User: The target is the AMIN-like domain-containing (lipo)protein from Micrococcaceae.

Target sequence: MTNIRTGRHTCFDRMVLDLNGNPAGYSVKYVSELTGIGSGKEVSTTGGARLEILLKAGASPSYNPGATVKTLNYQTFRQQVWLGSFEGQTKVGMSTRARLPMRVFVLSGPDQGSRLVIDVAHYWY

Starting minibinder: GLKIKRKDGKIEMTFDTPEEAERMFPLLLREFSKMPDVRALPIRVGNKVEVEVRPKTKKDKEEDQ

Structure prediction before any mutation:
């Protein structure tokens, strides 16, 4: 994993994890709490729901997550949370306004890389 | 073809391809939005869609205003 990007769209908020190759595996699900990958320690967030993103790819040595918690204040996305990278795995959180419909898919490119895309709807429509 | 099963109070739909699931997902959202007494939570991962369906609570109806 080389980067995490977020953006606002008309009907959903989008999170993208940029990858150097195809992911070996990933899991994206709503969870009751976000915990650090190594420590298991809960990270408190705002919002009514929390997405756990677990990726079977380590973070690039050059990737700097910055602050552990980044406030986005998007229509649905509230806080992006760095939960760590350990032994070829990366864990990221995203707190949201509520438990809303979501979709997760992989796009190929650029080059030999890929992009894990997570969209969360603004509403139930 | 499309495979449907029930698990832990959820409906799981498995499509032949992720592209088929991408096409169907917005249609599922639209259909569930028409149901005034039901709260549905469709979640798509790849070629699979899981839907948690329950009756709307009073709080849910207030949130929809």
């Amino acid at each position: 994993m080389t980067n995490i990007r977020t953006g606002r769209h008309t009907c959903f908020d989008r999170m993208v994890l940029d990858l150097n190759g195809n992911p070996a595996g990933y899991s994206v699900k709503y969870v009751s709490e976000l915990t650090g990958i190594g420590s298991g320690k809960e990270v408190s967030t705002t919002g009514g729901a929390r997405l756990e993103i677990l990726l079977k790819a380590g973070a690039s040595p050059s990737y700097n997550p910055g602050a552990t918690v980044k406030t986005l204040n998007y229509q649905t996305f509230r806080q992006q949370v760095w939960l760590g990278s350990f032994e070829g795995q990366t864990k990221v959180g995203m707190s949201t306004r509520a438990r809303l419909p979501m979709r997760v898919f992989v796009l190929s490119g650029p080059d030999q890389g890929s992009r894990l895309v997570i969209d969360v709807a603004h509403y139930w429509y | 073809g499309l495979k449907i099963k029930r698990k832990d109070g959820k409906i799981e739909m498995t499509f032949d391809t992720p592209e088929e699931a991408e096409r169907m997902f917005p249609l599922l959202l639209r259909e569930f939005s028409k149901m005034p007494d039901v709260r549905a939570l469709p979640i798509r991962v790849g070629n699979k869609v899981e839907v948690e369906v329950r009756p709307k609570t009073k709080k849910d109806k207030e949130e929809d205003q």

Advisor: Every structure and every effect on binding described here comes from a computed prediction, not a measurement.

User: What do F25Y and R44L do to the binder?

Advisor: This design scores far above the start and becomes the running best. On the binder's first helix, F25 lay against the target's M102 and R103; Y25 still meets R103 and adds a hydrogen bond to the M102 backbone. On the binder's third strand, L44 keeps the backbone hydrogen bonds to target M102 and V104, though it loses contact with F105. Removing a positive charge beside target R103 may help, as may the new hydroxyl, but their effects cannot be separated here.

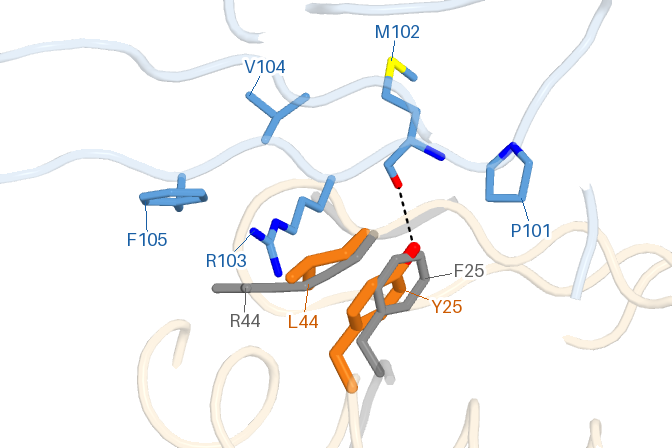
F25Y and R44L near target M102, R103 and V104, with old side chains gray, new ones orange and target residues blue. Here and below, any dashes link polar atoms that lie close in one sampled model; the text follows the consensus of the predictions, so the two can differ.

User: With those carried forward, what about E22D and L41W?

Advisor: Computed binding goes down sharply. Binder E22 touched target F105, and L41, on the third strand, nestled among target R99, L100, P101 and W124. Tryptophan might be awkward there, but the variant has no reliable placement on the target, so there are no new contacts to test that idea.

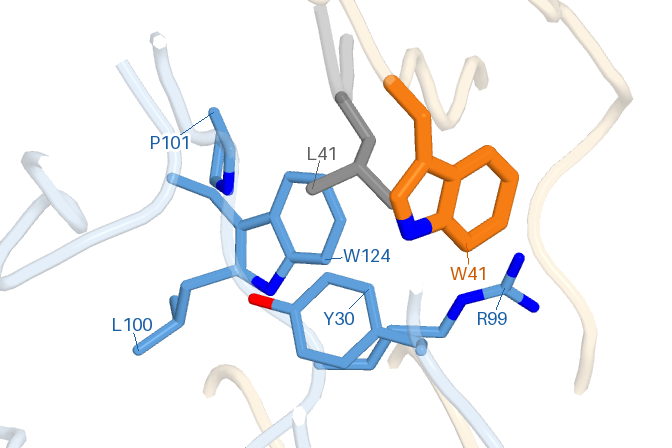
L41W beside target R99, L100, P101 and W124.

User: And L41W paired with S33G?

Advisor: That also scores far below the running best, again without a trustworthy bound structure. Binder S33, in the first helix, had no consistent target contact to lose, although glycine can loosen a helix. The shared L41W is a suspect, but it has not been tested alone.

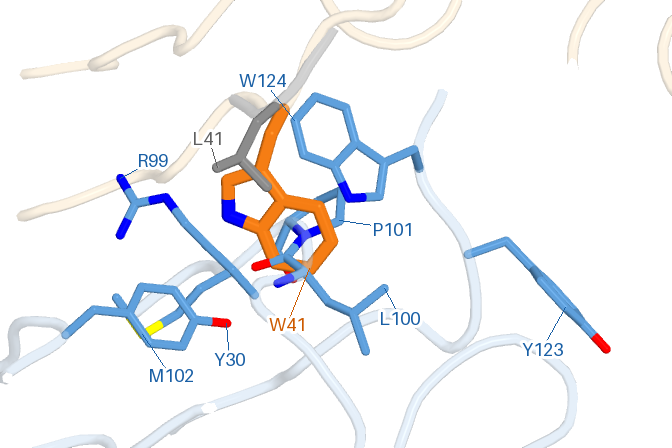
L41W overlaid on the earlier design's pose, near target R99, P101 and W124.

User: How do I43L and E52Q fare?

Advisor: The pair is computed to be strongly unfavorable, and the binder's position becomes uncertain. Its I43 rested on target Y30 and M102, while E52, on the fourth strand, formed a salt bridge with target R99. Leucine generally suits a strand less well than isoleucine, and glutamine removes the charge; either could matter.

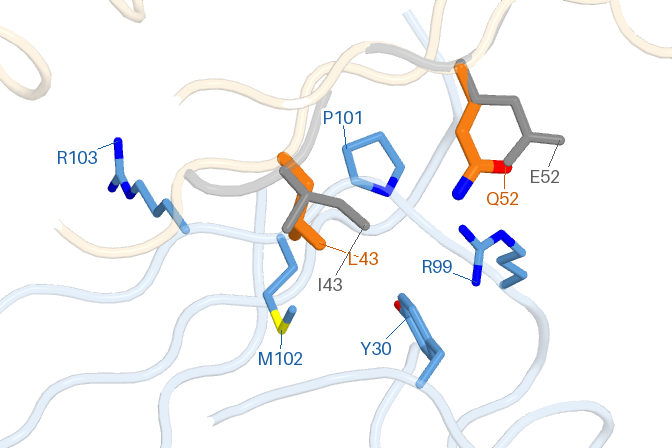
I43L and E52Q superimposed on the earlier pose, with target Y30, R99 and M102.

User: What happens with L41D and G46F?

Advisor: Computed binding drops steeply, and no dependable complex emerges. Aspartate puts a charge where binder L41 covered the largely nonpolar patch around target L100, P101 and W124. Binder G46, in the loop after the third strand, only grazed target Y26 and V104, and phenylalanine may strain a loop that relies on glycine's flexibility.

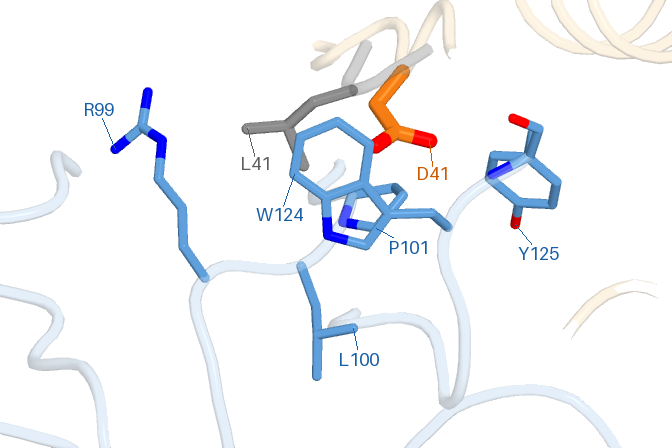
L41D placed on the earlier pose, near target R99, L100, P101 and W124.

User: How about R39Q with V45E?

Advisor: This design lands far below the running best, with no clear way of docking. Toward opposite ends of the binder's third strand, R39 leaned on target W124 and V45 on target V104. Setting a charged glutamate against that valine is plausibly costly, though shortening R39 could contribute.

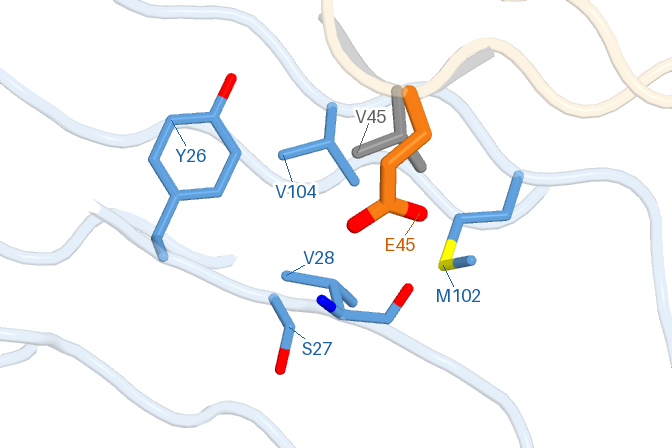
V45E mapped onto the earlier pose, beside target Y26, V28 and V104.

User: What is the result of P26D and L44M?

Advisor: Computed binding goes up, making this the running best. Binder P26 had no regular partner, whereas D26 forms a salt bridge with target R103. M44 keeps leucine's backbone bonds and its contact with R103. Binder E22 now pairs with R103 too, and Y25 settles against target P101 and M102, although a few contacts vanish, including the bridge from binder E52 to target R99. Surrounding R103 with acids is a plausible explanation, but methionine or the removal of a helix proline may also help.

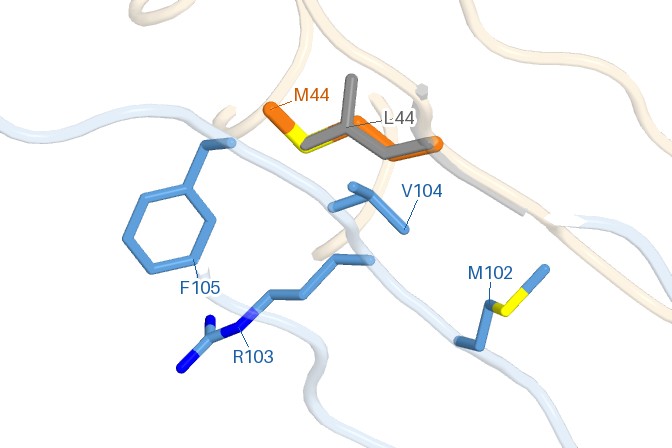
L44M alongside target M102, R103, V104 and F105.

User: Building on that, what do A40I and P42N do?

Advisor: They are computed to be unfavorable. Binder I40 only brushes target W124, as alanine did. N42 retains the backbone bond to target M102 but gives up proline's contact with target P101, and binder Y25 loses its hydrogen bond. New polar contacts with target R99, W124 and Y125 apparently do not compensate.

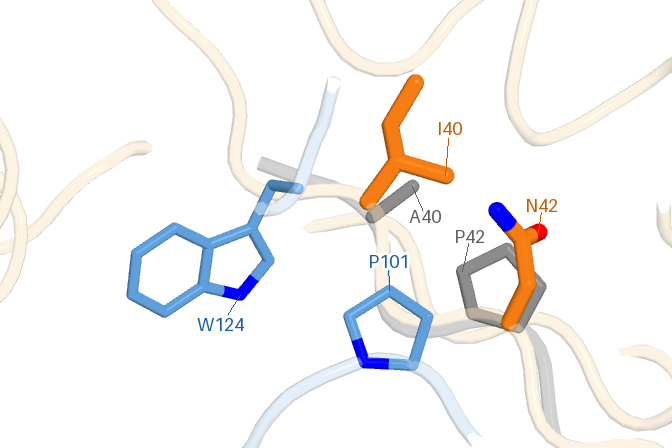
A40I and P42N near target P101 and W124.

User: And E22R together with F32W?

Advisor: The design scores below the running best. Binder E22 had a salt bridge with target R103; R22 touches target F105 but brings its positive charge close to target R14 and R103, which probably repel it. W32, in the same helix, hardly reaches target Y125, just like the phenylalanine it replaces. Binder I43 also loses contact with target M102.

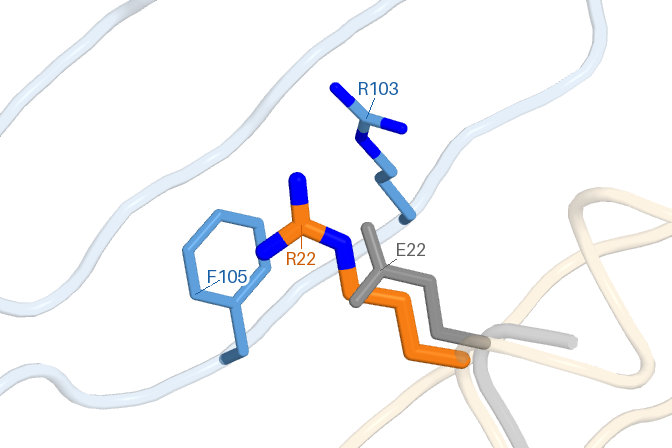
E22R next to target R103 and F105.

User: What comes of R39Q and M44G?

Advisor: Computed binding falls a long way. Binder Q39 still lies on target W124, and G44 keeps the backbone bonds to target M102 and V104, but the side chain that covered R103 is gone. Glycine also favors strands poorly. That makes M44G the likelier cause, though R39Q has now appeared in two large drops.

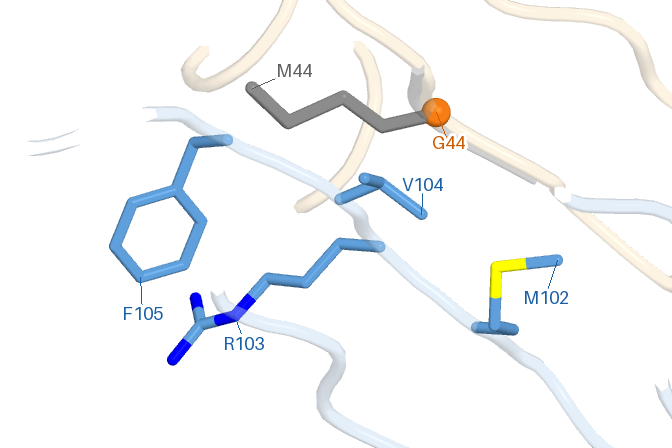
M44G opposite target M102, R103, V104 and F105.

User: What about Y25F and E63L?

Advisor: This design scores about level with the running best, which stays in place. Binder F25 keeps the ring contacts with target P101, M102 and R103 but cannot hydrogen bond to M102, and the D26 salt bridge disappears. In the binder's second helix, E63 had only skimmed target R97; L63 makes a backbone hydrogen bond to it and touches target W124. Gains and losses may cancel, or both may be minor.

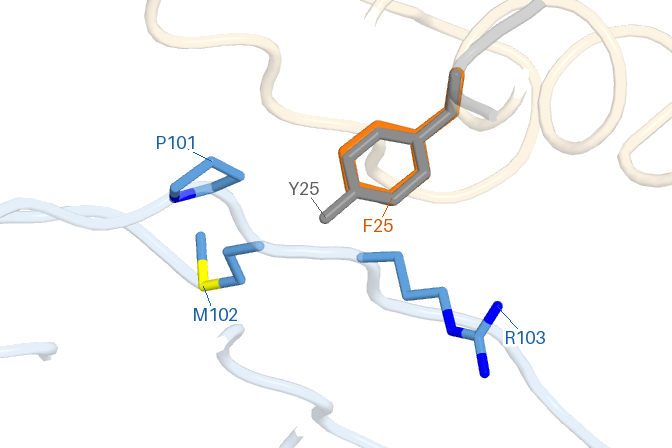
Y25F against target P101, M102 and R103.

User: How do E22D and V45I compare?

Advisor: The pair is computed to be favorable and gives a new running best. Binder D22 keeps the salt bridge to target R103, and I45 touches target Y26 and V104, as valine did. The partners are unchanged, so the contacts do not explain the gain. Isoleucine's extra carbon may fill the space better, or the shorter acid may fit better.

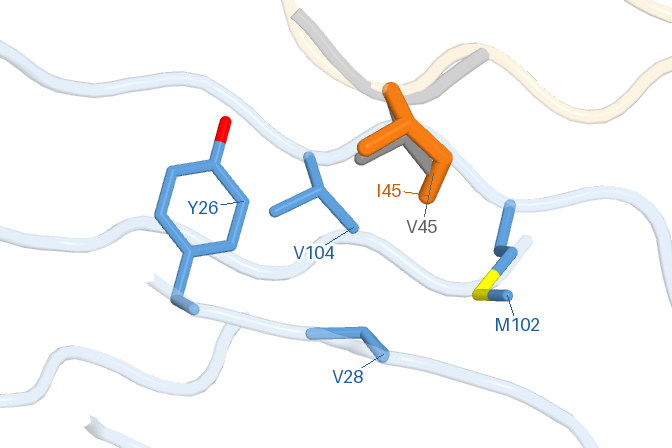
V45I among target Y26, V28, M102 and V104.

User: From there, what if Y25F is combined with I45V?

Advisor: Computed binding goes down. Binder F25 again keeps its ring contacts without the hydrogen bond to target M102, while V45 holds target V104 but no longer reaches Y26. Since Y25F was tolerated alongside E63L, the smaller side chain at 45 may matter more, though neither substitution is isolated.

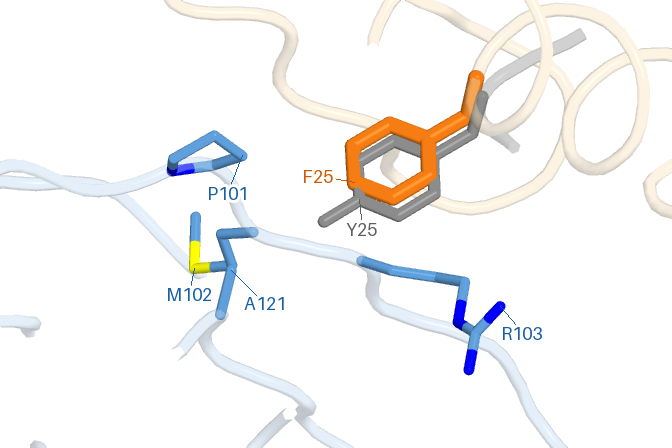
Y25F beside target P101, M102, R103 and A121.

User: What do S33G and L41W do on the current running best?

Advisor: Computed binding is essentially unchanged, and neither is kept. Binder S33 touched target Y125, while G33 only grazes W124 and Y125. W41 gives up leucine's contacts with target L100, P101 and W124, instead lying on R99 and hydrogen bonding to its backbone. The same pair was very unfavorable earlier, so its effect depends on the rest of the binder. Perhaps the substitutions adopted since then anchor the complex enough to accommodate it.

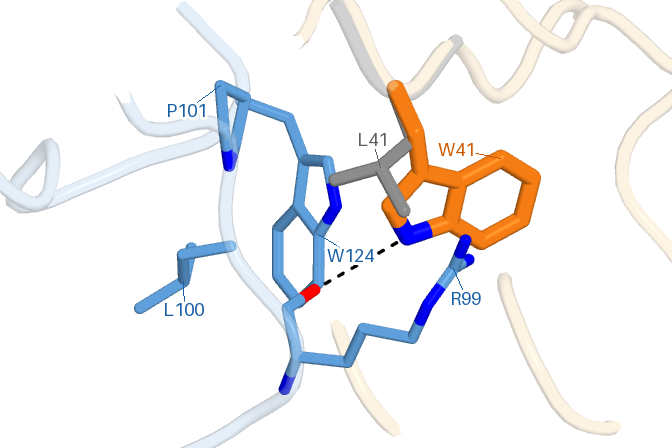
L41W with target R99, L100, P101 and W124.

User: What about D22S and L29I?

Advisor: That design scores below the running best. Binder S22 scarcely meets target R103, where aspartate made a salt bridge. Farther along the helix, I29 keeps leucine's contact with target P101 and adds Y125. The lost charge pair would fit the earlier E22R result, although isoleucine is also less comfortable in a helix.

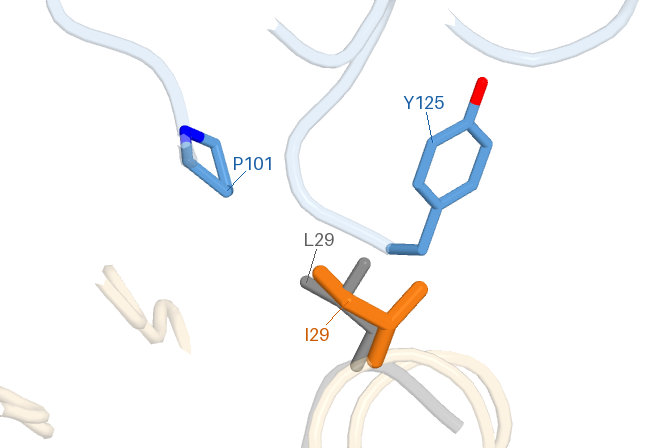
L29I near target P101 and Y125.

User: How does the binder respond to Y25H and L29F?

Advisor: These are computed to be highly unfavorable. Binder H25 preserves the hydrogen bond to target M102 but loses tyrosine's packing on P101, M102 and R103, and the D26 salt bridge goes too. F29 reaches beyond target P101 to A121, W124 and Y125. Because phenylalanine at 25 was tolerated in one design, the ring's packing may count for more than the hydrogen bond, but the bulk of F29 could also be responsible.

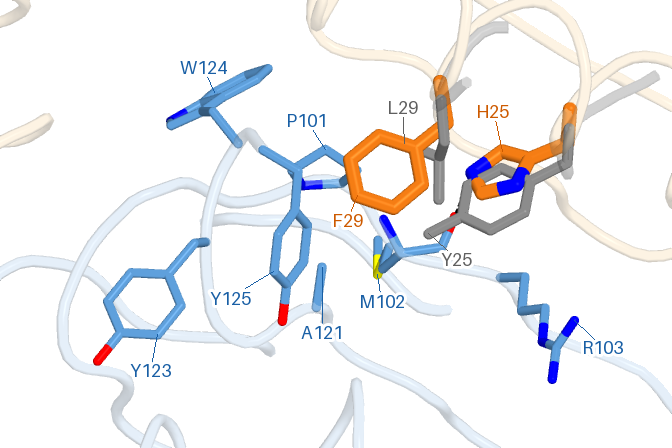
Y25H and L29F facing target P101, M102, R103, A121, W124 and Y125.

User: And L29F with I45E?

Advisor: It scores far below the running best. Binder F29 again spreads from target P101 onto A121 and Y125. E45 still touches target Y26 and V104, but now puts a charge against nonpolar surface, which is probably costly. Both L29F and glutamate at 45 have appeared in an earlier large drop, so either or both may be at fault.

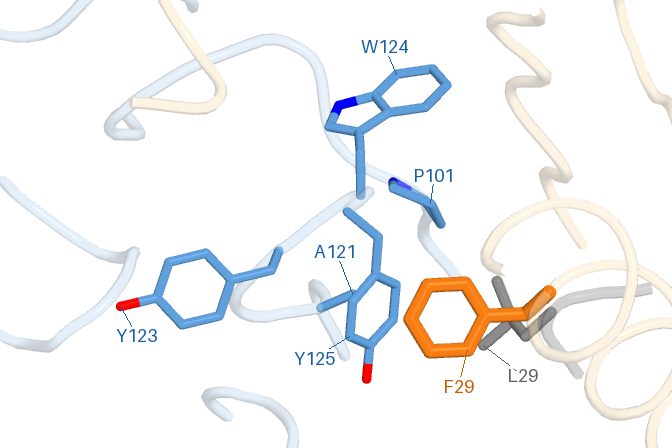
L29F amid target P101, A121, W124 and Y125.

User: Which design is best overall?

Advisor: It is the one that added E22D and V45I. It scores far above the start, has a confidently predicted interface, and carries E22D, F25Y, P26D, R44M and V45I in total.

Final sequence: GLKIKRKDGKIEMTFDTPEEADRMYDLLLREFSKMPDVRALPIMIGNKVEVEVRPKTKKDKEEDQ

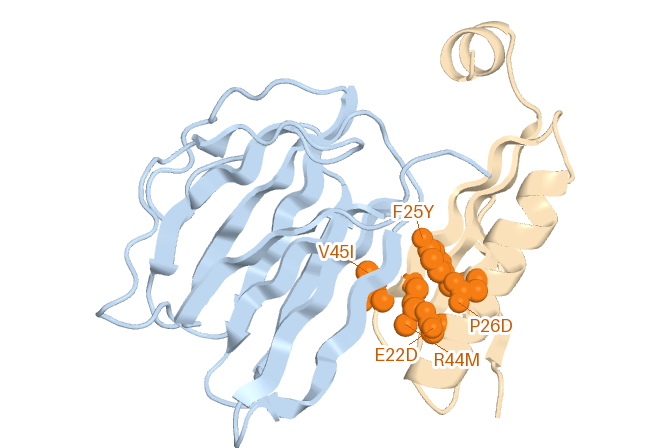
The final complex, with the target pale blue, the binder pale orange and side chains that differ from the start as orange spheres.

User: What does this target want from a binder?

Advisor: The predictions favor a strand that pairs with the target's backbone at M102 and V104, here through binder P42, M44 and G46. Its side chains are best kept mostly nonpolar: L41 by target L100, P101 and W124, P42 on P101, I43 on Y30 and M102, methionine or leucine at 44 over R103, and isoleucine at 45 against Y26 and V104. Binder R39 adds a contact with target W124.

On the neighboring helix, they favor acids at binder positions 22 and 26 to pair with target R103, a tyrosine at 25 that covers target P101 to R103, and leucine at 29 on P101.

They lean against positive charge near target R103, acids at binder 41 or 45, glycine at 44, histidine at 25 and phenylalanine at 29, while tryptophan at 41 is at best neutral. Since every substitution came with a partner, these preferences remain inferences about predicted binding.